# Antibody Fv variants against a TIR domain-containing protein

The target is a TIR domain-containing protein from Pseudomonadota.

Target sequence: MKYTSVINVFISHSWRYSNHYERLAGWLFETQWGNERTSLQFIDKSIPESSPVHSAVNDQELAMAIFQRIDQSDVVVIPTGMYANYSRWIKTEIDGAQAFRRPIVAVDLWGADRKSSIVSKAANEIVGWSGKSVVNSSWRQSGK

Starting Fv, numbered sequentially along each chain: VH: QVQLQQSGPGLVKPSGTLSLTCAVSGASIFGLGYNSWVRQSPGRGLEWIGGIFLKRRTKYSPSLKSRVTMSVDQPKNQFSLHLTSVTAADTAVYYCAREEEVFHYWGQGTLVTVSS VL: DIQLTQSPSSLSVSVGDRVTITCRASQAIDIFLAWYQQKPGKAPKLLLYAASKLQSGVPSRFSGSGSGTDFTLTISSLQPEDFATYYCQHNLTPPFFGGGTKVEIK

Modelled complex:
């Protein structure tokens, strides 16, 4: 008998339009994962590229959209590289994850040497640029 | 060792369809790889055409998006490029590429000439 | 869409020279810029990623710098095997390439 574990994942929108986001999404949502007892199904709860929130005129509309998606998620995946220090969305995503008590998996971006202190302090687990590491941490942190 | 081997016709008639295939060896295409196509012509340099994971995560260059499709054939461990309605402007060397986390692999290149 | 403008388009240099190539993005791209080397008849080879990080096996005479919109590739002392064309590419979507810089022997 093999169980299906469904894990809802919010990938940080601070990477909007980046190849890093597309790689993470491919790893989690298009690759099959699991073991002999459990098949994993990761569900993308990130803000869709087609979402009208991208035309939002103020930060409150964006923050509400982020919070709604994080509320629907079991785990929040956020980059730890220097890029994260310059994104106003990272703090909102951290605040949302903490408010809804969703674990944060921080991911070292390919090529980043330095880590954001705000993300590192908030993360429940930090993993490198590896599909297996991201998947295993997301599964572990989800509690499922 | 991951290697990319390209195949497909080097000559295509105007208004026809350019079709190329990239075979992956040394790793399963069912995995962590992002597969892409890039072309190069003397007048335009390197031009990203698009990329695909296994199923639905595709992105295409805006200038080509109406004419391009990509697909993955998992049993054959291959991914493919199709570009329709070709003209002489599509004459180029076409490269497949695959990115597996921090590792990048490139095919050998295929010159495709669009000529009557 | 974010365009990359490389300069110069070509340069003629001697072995041992310090070579500097620039890449300017039409919009800020943080550090998400890569540099490729391409020799005639060959596929491009990744040299640097994240603006300044050397890919495995790339000699330390290659270095990169920049963030935001202005980026530089430097070859501290040009070697005979470094005569090639160099391209920048950003890692946003669509990940366009720069126009290239041909480094030729003087």
């Amino acid at each position: 008998m093999k169980y299906t574990s469904v894990i809802n994942v919010f990938i940080s929108h601070s990477w909007r339009y980046s190849n890093h986001y597309e790689r993470l999404a491919g790893w989690l949502f298009e690759t099959q994962w699991g073991n002999e007892r459990t098949s994993l199904q990761f569900i993308d709860k990130s803000i869709p590229e087609s979402s009208p929130v991208h035309s939002a005129v103020n930060d409150q509309e964006l923050a509400m959209a982020i919070f709604q998606r994080i509320d629907q998620s079991d785990v929040v995946v956020i980059p730890t590289g220097m890029y994260a220090n310059y994104s106003r969305w990272i703090k909102t995503e951290i605040d949302g994850a903490q408010a809804f008590r969703r674990p944060i998996v921080a991911v070292d971006l390919w090529g980043a040497d330095r880590k954001s202190s705000i993300v590192s302090k908030a993360a429940n687990e930090i993993v490198g640029w590896s599909g297996k590491s991201v998947v295993n941490s997301s599964w572990r942190q989800s509690g499922k | 060792q991951v290697q990319l081997q390209q195949s497909g016709p080097g000559l295509v008639k105007p208004s026809g369809t350019l079709s190329l295939t990239c075979a992956v060896s040394g790793a399963s295409i069912f995995g962590l790889g992002y597969n892409s196509w890039v072309r190069q012509s003397p007048g335009r340099g390197l031009e990203w055409i698009g990329g695909i994971f296994l199923k639905r995560r595709t992105k295409y260059s805006p200038s080509l998006k109406s004419r391009v499709t990509m697909s993955v054939d998992q049993p054959k461990n291959q991914f493919s490029l199709h570009l329709t309605s070709v003209t002489a402007a599509d004459t180029a060397v076409y490269y497949c590429a695959r990115e597996e986390e921090v590792f990048h692999y490139w095919g050998q290149g295929t010159l495709v000439t669009v000529s009557s | 869409d974010i365009q990359l403008t490389q300069s110069p388009s070509s340069l003629s240099v001697s072995v041992g020279d310090r070579v500097t190539i620039t890449c300017r993005a039409s919009q800020a791209i943080d550090i998400f810029l890569a540099w490729y080397q391409q020799k005639p008849g060959k596929a491009p080879k990744l040299l640097l990623y994240a603006a300044s990080k050397l890919q495995s096996g790339v000699p330390s005479r290659f270095s990169g710098s920049g963030s935001g919109t202005d980026f530089t590739l430097t070859i501290s002392s040009l070697q005979p095997e470094d005569f090639a064309t160099y391209y920048c590419q950003h890692n946003l979507t669509p990940p366009f390439f720069g126009g290239g810089t041909k480094v030729e022997i003087k």

All structures and outcomes here are model predictions, and none has been tested experimentally.

## 1. Heavy-chain Val102

The first variant has glutamate in place of heavy-chain Val102, a CDR-H3 residue that rests against target Trp110. All told, it is predicted to bind far more weakly than the parent, the best design so far. Glutamate finds no lasting partner, probably because a charge is a poor match for the tryptophan ring.

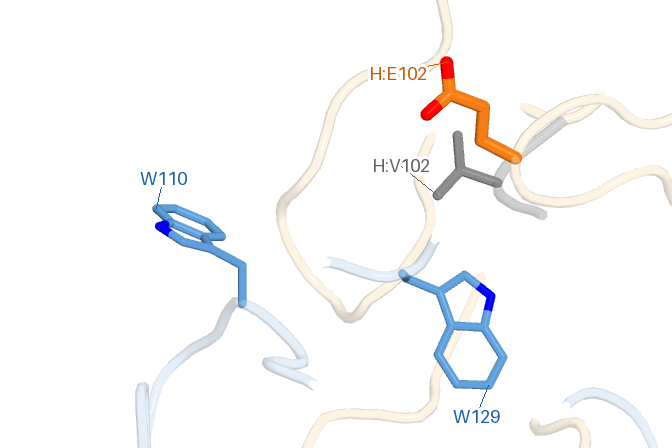
Glutamate in place of heavy-chain Val102 near target Trp110 and Trp129, with the old side chain gray, the new one orange and target residues blue. Dashes in these pictures mark polar contacts in a single prediction; the discussion ignores those that don't recur across predictions.

## 2. Heavy-chain His104 and light-chain Thr93

Leucine goes in place of heavy-chain His104, which has no regular target contact, and methionine in place of light-chain Thr93, which hydrogen-bonds to target Asn19. The computed verdict is strongly detrimental. The variant cannot be placed reliably on the target. Losing the threonine hydroxyl may matter, but either substitution could be responsible.

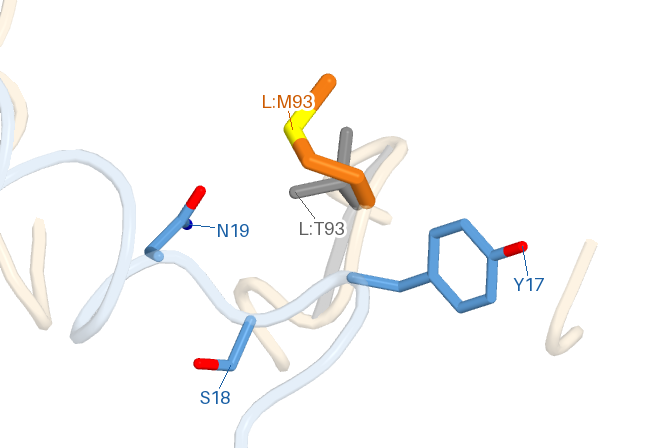
Methionine in place of light-chain Thr93, overlaid on the parent's pose by target Tyr17, Ser18 and Asn19.

## 3. Heavy-chain Glu101

Heavy-chain Glu101 lies against target Trp27 and Ser130 and hydrogen-bonds to the backbone of target Gly131. With leucine in its place, predicted binding goes down sharply. No dependable pose emerges, suggesting that this site needs the carboxylate and that nonpolar bulk cannot stand in for it.

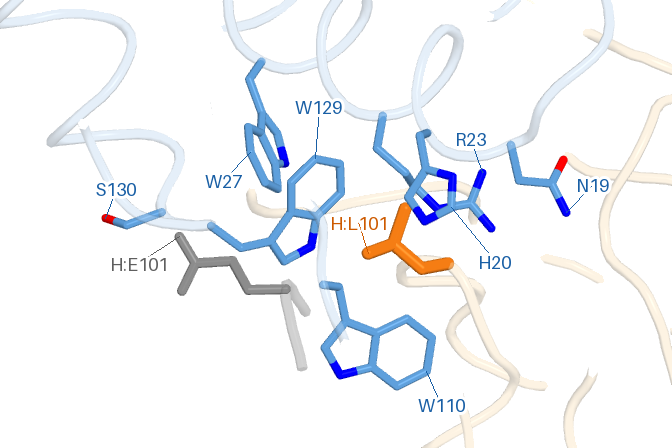
Leucine in place of heavy-chain Glu101, overlaid on the parent's pose near target Trp27, Trp110 and Ser130.

## 4. Heavy-chain Leu32

This variant has isoleucine in place of heavy-chain Leu32, a CDR-H1 residue that touches target Trp27 and Trp33 and makes a backbone hydrogen bond to Trp27. Modelled binding improves over the parent, and the substitution is carried forward.

Isoleucine keeps the same contacts. Elsewhere, heavy-chain Phe30 reaches target Thr31, light-chain Phe32 reaches target Trp110, and light-chain Gln27 hydrogen-bonds to target Arg16. Branching closer to the backbone may steady the loop, though the local contacts do not explain the gain.

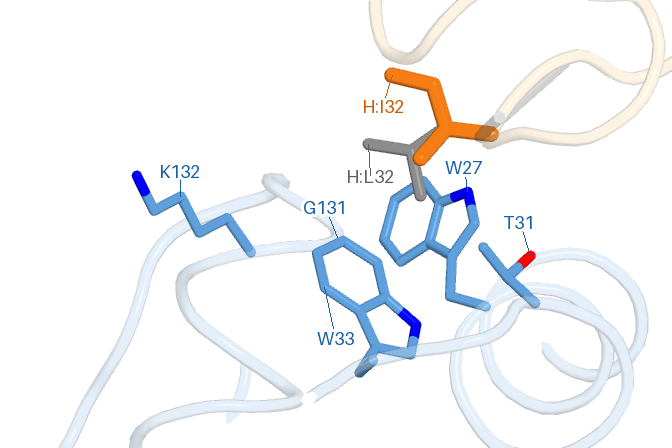
Isoleucine in place of heavy-chain Leu32, beside target Trp27, Thr31 and Trp33.

## 5. Heavy-chain Leu54 and light-chain Pro94

Asparagine goes in place of heavy-chain Leu54, whose backbone hydrogen-bonds to target Glu30, and glycine in place of light-chain Pro94, which has no stable contact. As I read the prediction, the pair is a large loss for binding. Asparagine only grazes Glu30, the pose shifts, and CDR-H1 loses contacts with target Thr31 and Gln32. Either substitution could alter a loop's shape.

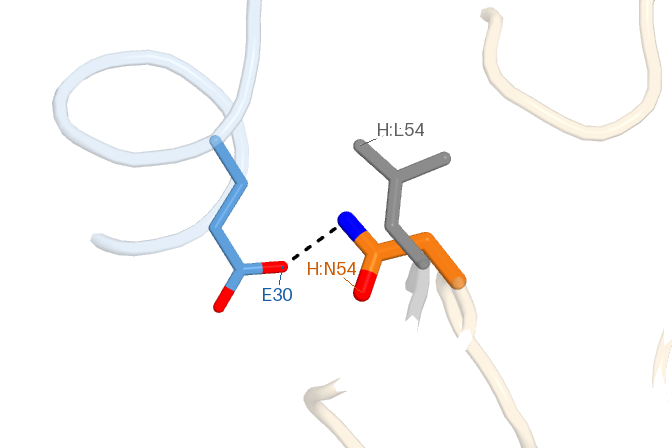
Asparagine in place of heavy-chain Leu54, near target Glu30.

## 6. Heavy-chain Tyr34 and light-chain Leu92

Phenylalanine goes in place of both heavy-chain Tyr34, which leans on target Arg23, and light-chain Leu92, which touches target Tyr17 and makes a backbone hydrogen bond to target Asn19. Against the parent, this variant is expected to bind much more weakly. Its placement is uncertain. A less polar ring beside Arg23 and crowding near Tyr17 are both possible causes.

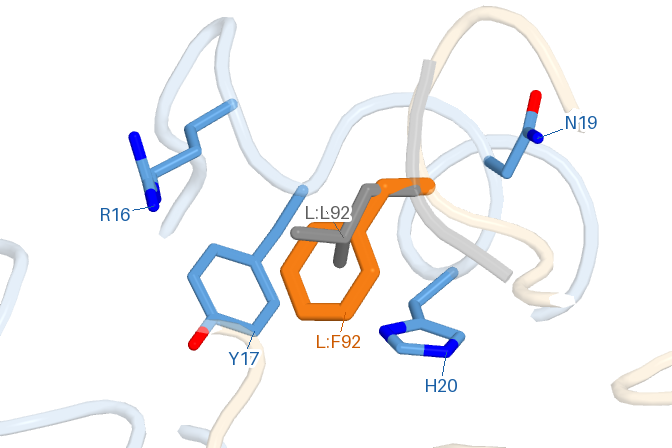
Phenylalanine in place of light-chain Leu92, overlaid on the parent's pose near target Tyr17, Asn19 and His20.

## 7. Heavy-chain Lys55 and Glu101

Here methionine is in place of heavy-chain Lys55, which just brushes target Glu30, and glutamine in place of heavy-chain Glu101, the partner of target Trp27, Ser130 and Gly131. Overall, the variant is predicted to bind far more weakly. The Fv sits differently, with glutamine against target Tyr83 and Trp110 and methionine holding no contact. Together with variant 3, this hints that Glu101's charge matters, although the Lys55 substitution may contribute.

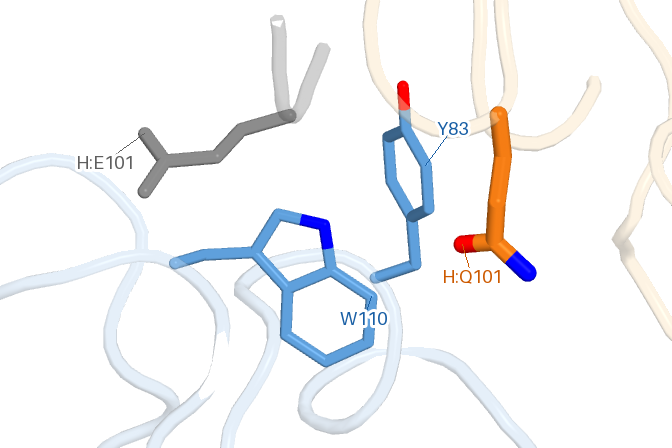
Glutamine in place of heavy-chain Glu101 near target Tyr83 and Trp110, with the parent overlaid on the new pose.

## 8. Heavy-chain Phe30 and light-chain Tyr49

Aspartate goes in place of heavy-chain Phe30, which touches target Thr31 and Gln32, and phenylalanine in place of light-chain Tyr49, a framework residue against target Trp110. The modelled verdict is detrimental. Neither new residue keeps a contact, the pose moves, and heavy-chain Arg57 loses a salt bridge to target Glu30. Lost packing at either site could account for the decline.

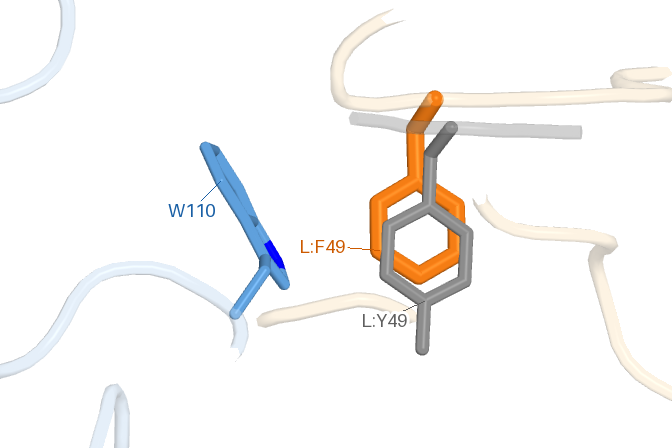
Phenylalanine in place of light-chain Tyr49, near target Trp110.

## 9. Heavy-chain Lys59

Heavy-chain Lys59, in CDR-H2, lies along target Glu22 and forms a salt bridge with target Glu49. With arginine in its place, predicted binding goes down. Arginine pairs with both glutamates, while light-chain Asn91 loses a hydrogen bond to target His20. The contacts do not clearly explain the result, but an added salt bridge is no guarantee of improvement.

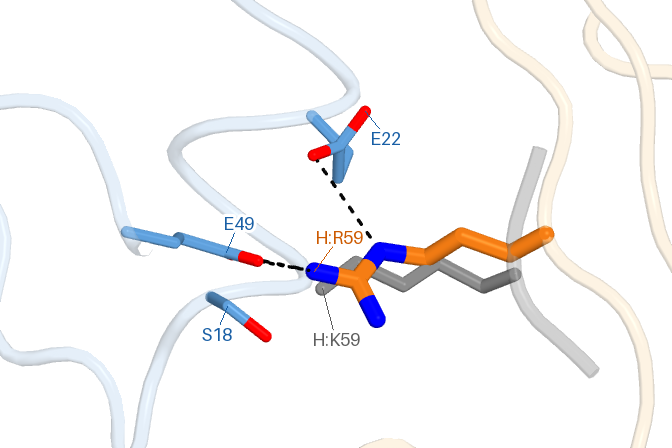
Arginine in place of heavy-chain Lys59, near target Ser18, Glu22 and Glu49.

## 10. Heavy-chain Ile29 and Tyr34

This variant has aspartate in place of heavy-chain Ile29, which makes no lasting contact, and tryptophan in place of heavy-chain Tyr34, which rests on target Arg23. Computed binding improves over the parent, and both substitutions are carried forward.

Aspartate stays off the target, while tryptophan spans target Glu22 and Arg23. Heavy-chain Lys59 gains a salt bridge to Glu22, and light-chain Asn91 a backbone hydrogen bond to target Asn19. In exchange, heavy-chain Phe30 leaves target Thr31 and Gln32, and heavy-chain Ile32 stops packing against target Trp27. The broader ring plausibly covers this helix better, but its effect cannot be separated from the aspartate's.

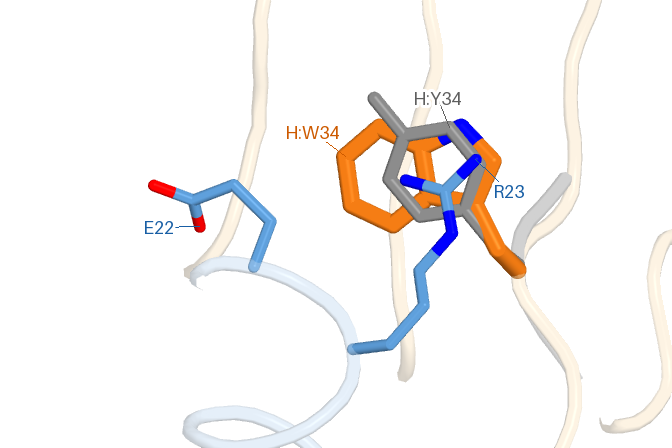
Tryptophan in place of heavy-chain Tyr34, beside target Glu22 and Arg23.

## 11. Heavy-chain Gly31 and Leu54

Tyrosine goes in place of heavy-chain Gly31 and arginine in place of heavy-chain Leu54. The old residues make backbone hydrogen bonds to target Thr31 and Glu30, respectively, and the leucine also packs against Glu30. I read the prediction as a major loss for binding. No trustworthy pose results, perhaps because larger side chains disturb such close backbone approaches.

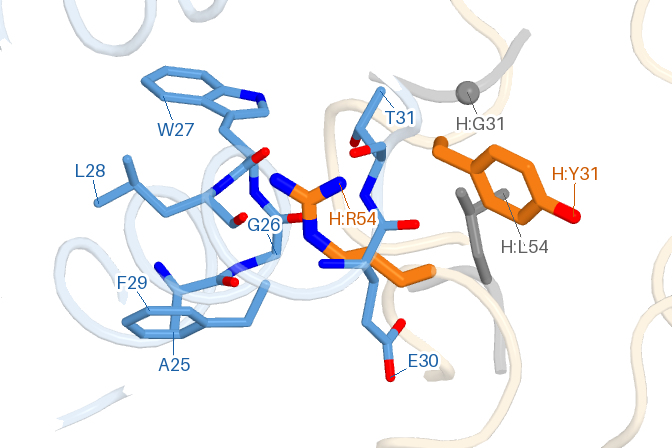
Tyrosine in place of heavy-chain Gly31 and arginine in place of heavy-chain Leu54, overlaid on the parent's pose near target Glu30 and Thr31.

## 12. Heavy-chain Phe53 and light-chain Pro95

Isoleucine goes in place of heavy-chain Phe53, which covers target Gly26, Trp27 and Glu30, and alanine in place of light-chain Pro95, which grazes target Asn19. Compared with the parent, the variant is predicted to bind far more weakly. Alanine still grazes Asn19, but isoleucine reaches only Gly26, and heavy-chain Gly31 and Leu54 lose their backbone hydrogen bonds to the target. A flat ring may suit the space over the glycine, though this pair cannot establish that.

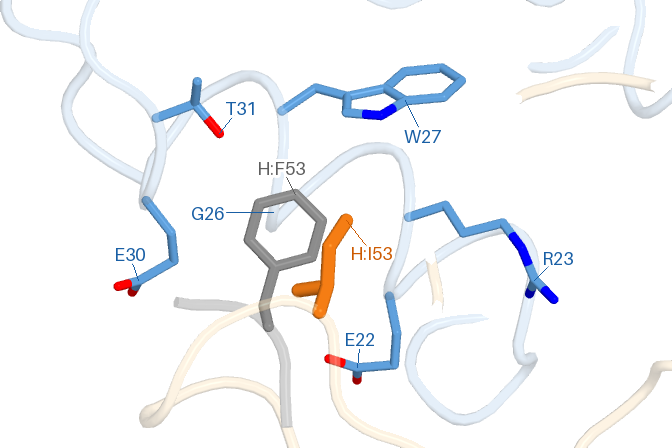
Isoleucine in place of heavy-chain Phe53, near target Gly26, Trp27 and Glu30.

## 13. Heavy-chain Phe53 and light-chain Lys53

Leucine goes in place of both heavy-chain Phe53, on the target helix, and light-chain Lys53, which touches target Gly111 and forms a salt bridge with target Asp113. In all, the variant is expected to bind much more weakly. The model settles on no reliable arrangement. Removing the ring, the charge or both could be the cause.

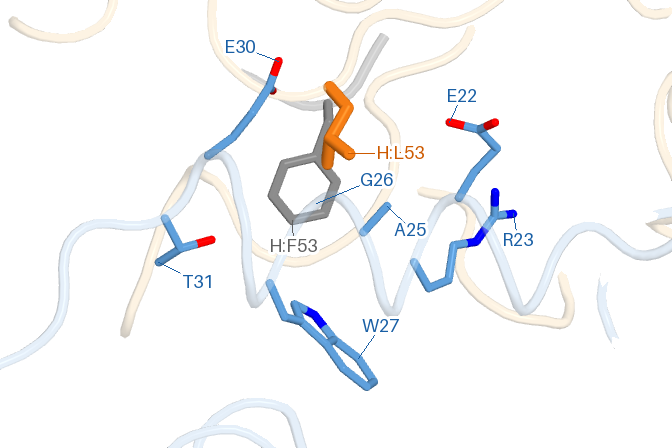
Leucine in place of heavy-chain Phe53, overlaid on the parent's pose near target Gly26, Trp27 and Glu30.

## 14. Heavy-chain Trp34 and light-chain Pro95

Tyrosine goes in place of both heavy-chain Trp34, which spans target Glu22 and Arg23, and light-chain Pro95, at the edge of target Asn19. The predicted verdict is detrimental. The heavy-chain tyrosine reaches only Arg23, and heavy-chain Lys59 loses its salt bridge to Glu22. The light-chain tyrosine packs against Asn19, but light-chain Thr93 loses its hydrogen bond there. This fits a preference for tryptophan without isolating it.

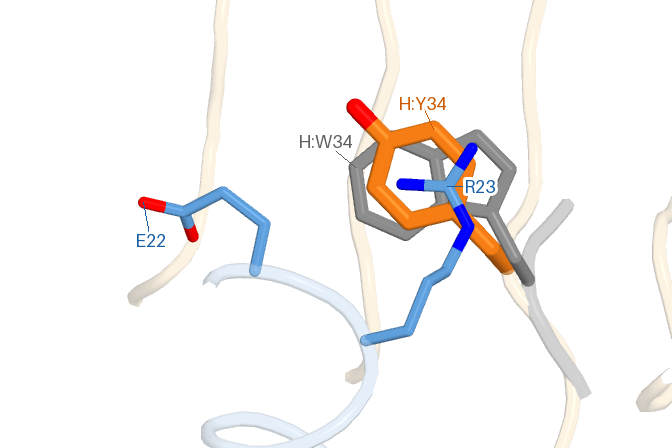
Tyrosine in place of heavy-chain Trp34, beside target Glu22 and Arg23.

## 15. Heavy-chain Phe53

Isoleucine in place of heavy-chain Phe53, the ring over target Gly26, Trp27 and Glu30, is the only substitution here. Modelled binding drops steeply. No credible pose is found. This substitution alone is therefore enough for a loss like that of variant 12, probably because a branched side chain cannot reproduce the ring's fit.

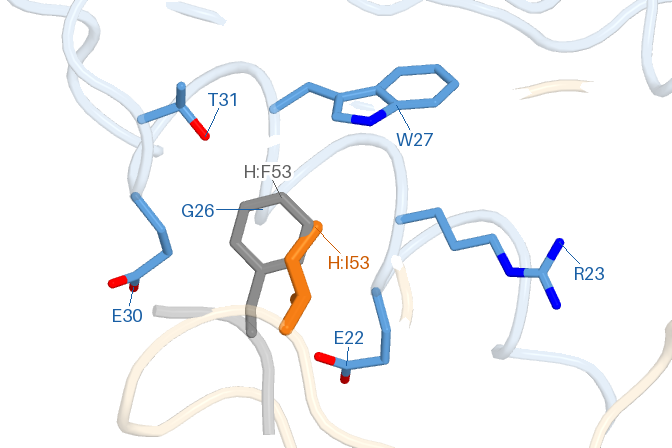
Isoleucine in place of heavy-chain Phe53, with target Gly26, Trp27 and Glu30.

## 16. Heavy-chain Gly31 and Phe53

Leucine goes in place of heavy-chain Gly31, the backbone partner of target Thr31, and tyrosine in place of heavy-chain Phe53, over target Gly26, Trp27 and Glu30. Predicted binding deteriorates greatly versus the parent. The pose is again unresolved. Keeping an aromatic ring is not enough in this pair, where the added hydroxyl or the leucine's bulk may interfere.

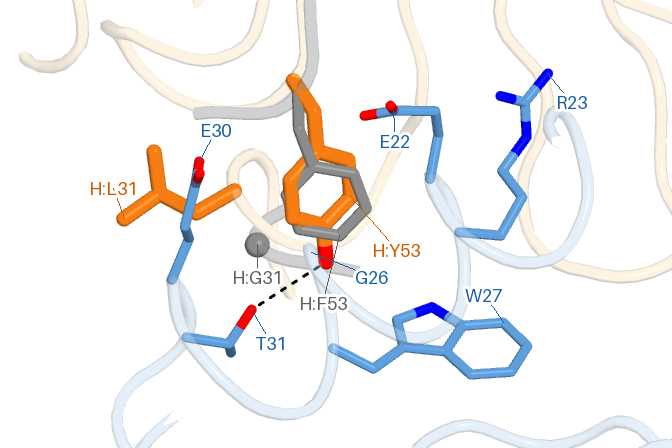
Tyrosine in place of heavy-chain Phe53 and leucine in place of heavy-chain Gly31, near target Trp27, Glu30 and Thr31.

## 17. Heavy-chain Gly31 and light-chain Phe32

Asparagine goes in place of heavy-chain Gly31, which hydrogen-bonds to target Thr31, and tyrosine in place of light-chain Phe32, which touches target His20 and Leu109. As I see it, the predicted effect on binding is negligible, and the parent stays.

Asparagine keeps the backbone bond, so glycine is not essential. Tyrosine retains Leu109, trades His20 for target Trp110 and hydrogen-bonds to the backbone of target Gly81. Light-chain Tyr49 meanwhile leaves Trp110, and light-chain Asn91 loses its backbone bond to target Asn19, so gains and losses may cancel.

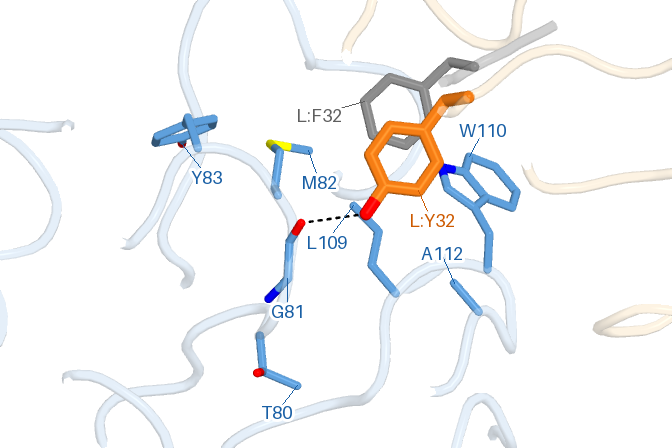
Tyrosine in place of light-chain Phe32, near target Gly81, Leu109 and Trp110.

## What the predictions favor

The best design is variant 10, with heavy-chain Asp29, Ile32 and Trp34. It has a confidently modelled interface and is predicted to bind far better than the starting Fv.

Final sequence: VH: QVQLQQSGPGLVKPSGTLSLTCAVSGASDFGIGWNSWVRQSPGRGLEWIGGIFLKRRTKYSPSLKSRVTMSVDQPKNQFSLHLTSVTAADTAVYYCAREEEVFHYWGQGTLVTVSS VL: DIQLTQSPSSLSVSVGDRVTITCRASQAIDIFLAWYQQKPGKAPKLLLYAASKLQSGVPSRFSGSGSGTDFTLTISSLQPEDFATYYCQHNLTPPFFGGGTKVEIK

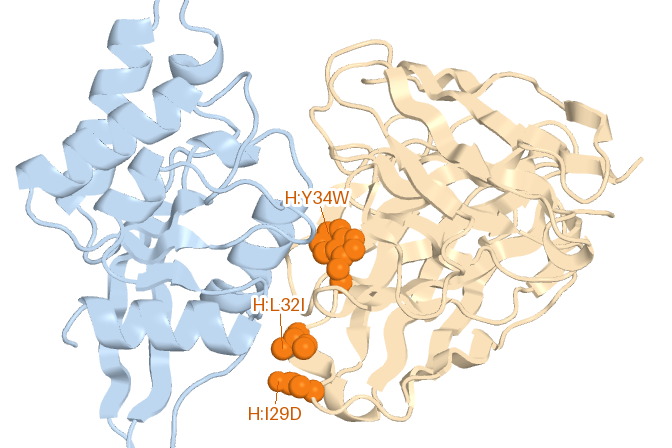
The final complex, with the target pale blue, the Fv pale orange and side chains that differ from the start as orange spheres.

On the target helix from Glu22 to Glu30, the predictions favor heavy-chain Phe53 over Gly26 and Trp27, with Ile32 nearby against target Trp33. Heavy-chain Trp34 appears to suit target Glu22 and Arg23, though it was never tested alone. Charges complement this surface: heavy-chain Arg57 and Lys59 meet target Glu22, Lys59 also meets target Glu49, and heavy-chain Glu99 meets target Arg23.

Across target residues 109 to 113, the modelled interface uses nonpolar or aromatic side chains at heavy-chain Val102 and light-chain Phe32 and Tyr49, plus light-chain Lys53 opposite target Asp113. Heavy-chain Glu101 supplies a carboxylate at the backbone of target Gly131. Hydrogen bonds also tie CDR-H2 to target Glu30 and light-chain residues 91 to 93 to target Asn19.

The clearest substitutions to avoid, each unfavorable alone in the heavy chain, are isoleucine at 53, leucine at 101, glutamate at 102 and arginine at 59. Paired substitutions also suggest caution with bulky residues at heavy-chain 31 and with replacing heavy-chain Leu54 or the prolines of CDR-L3.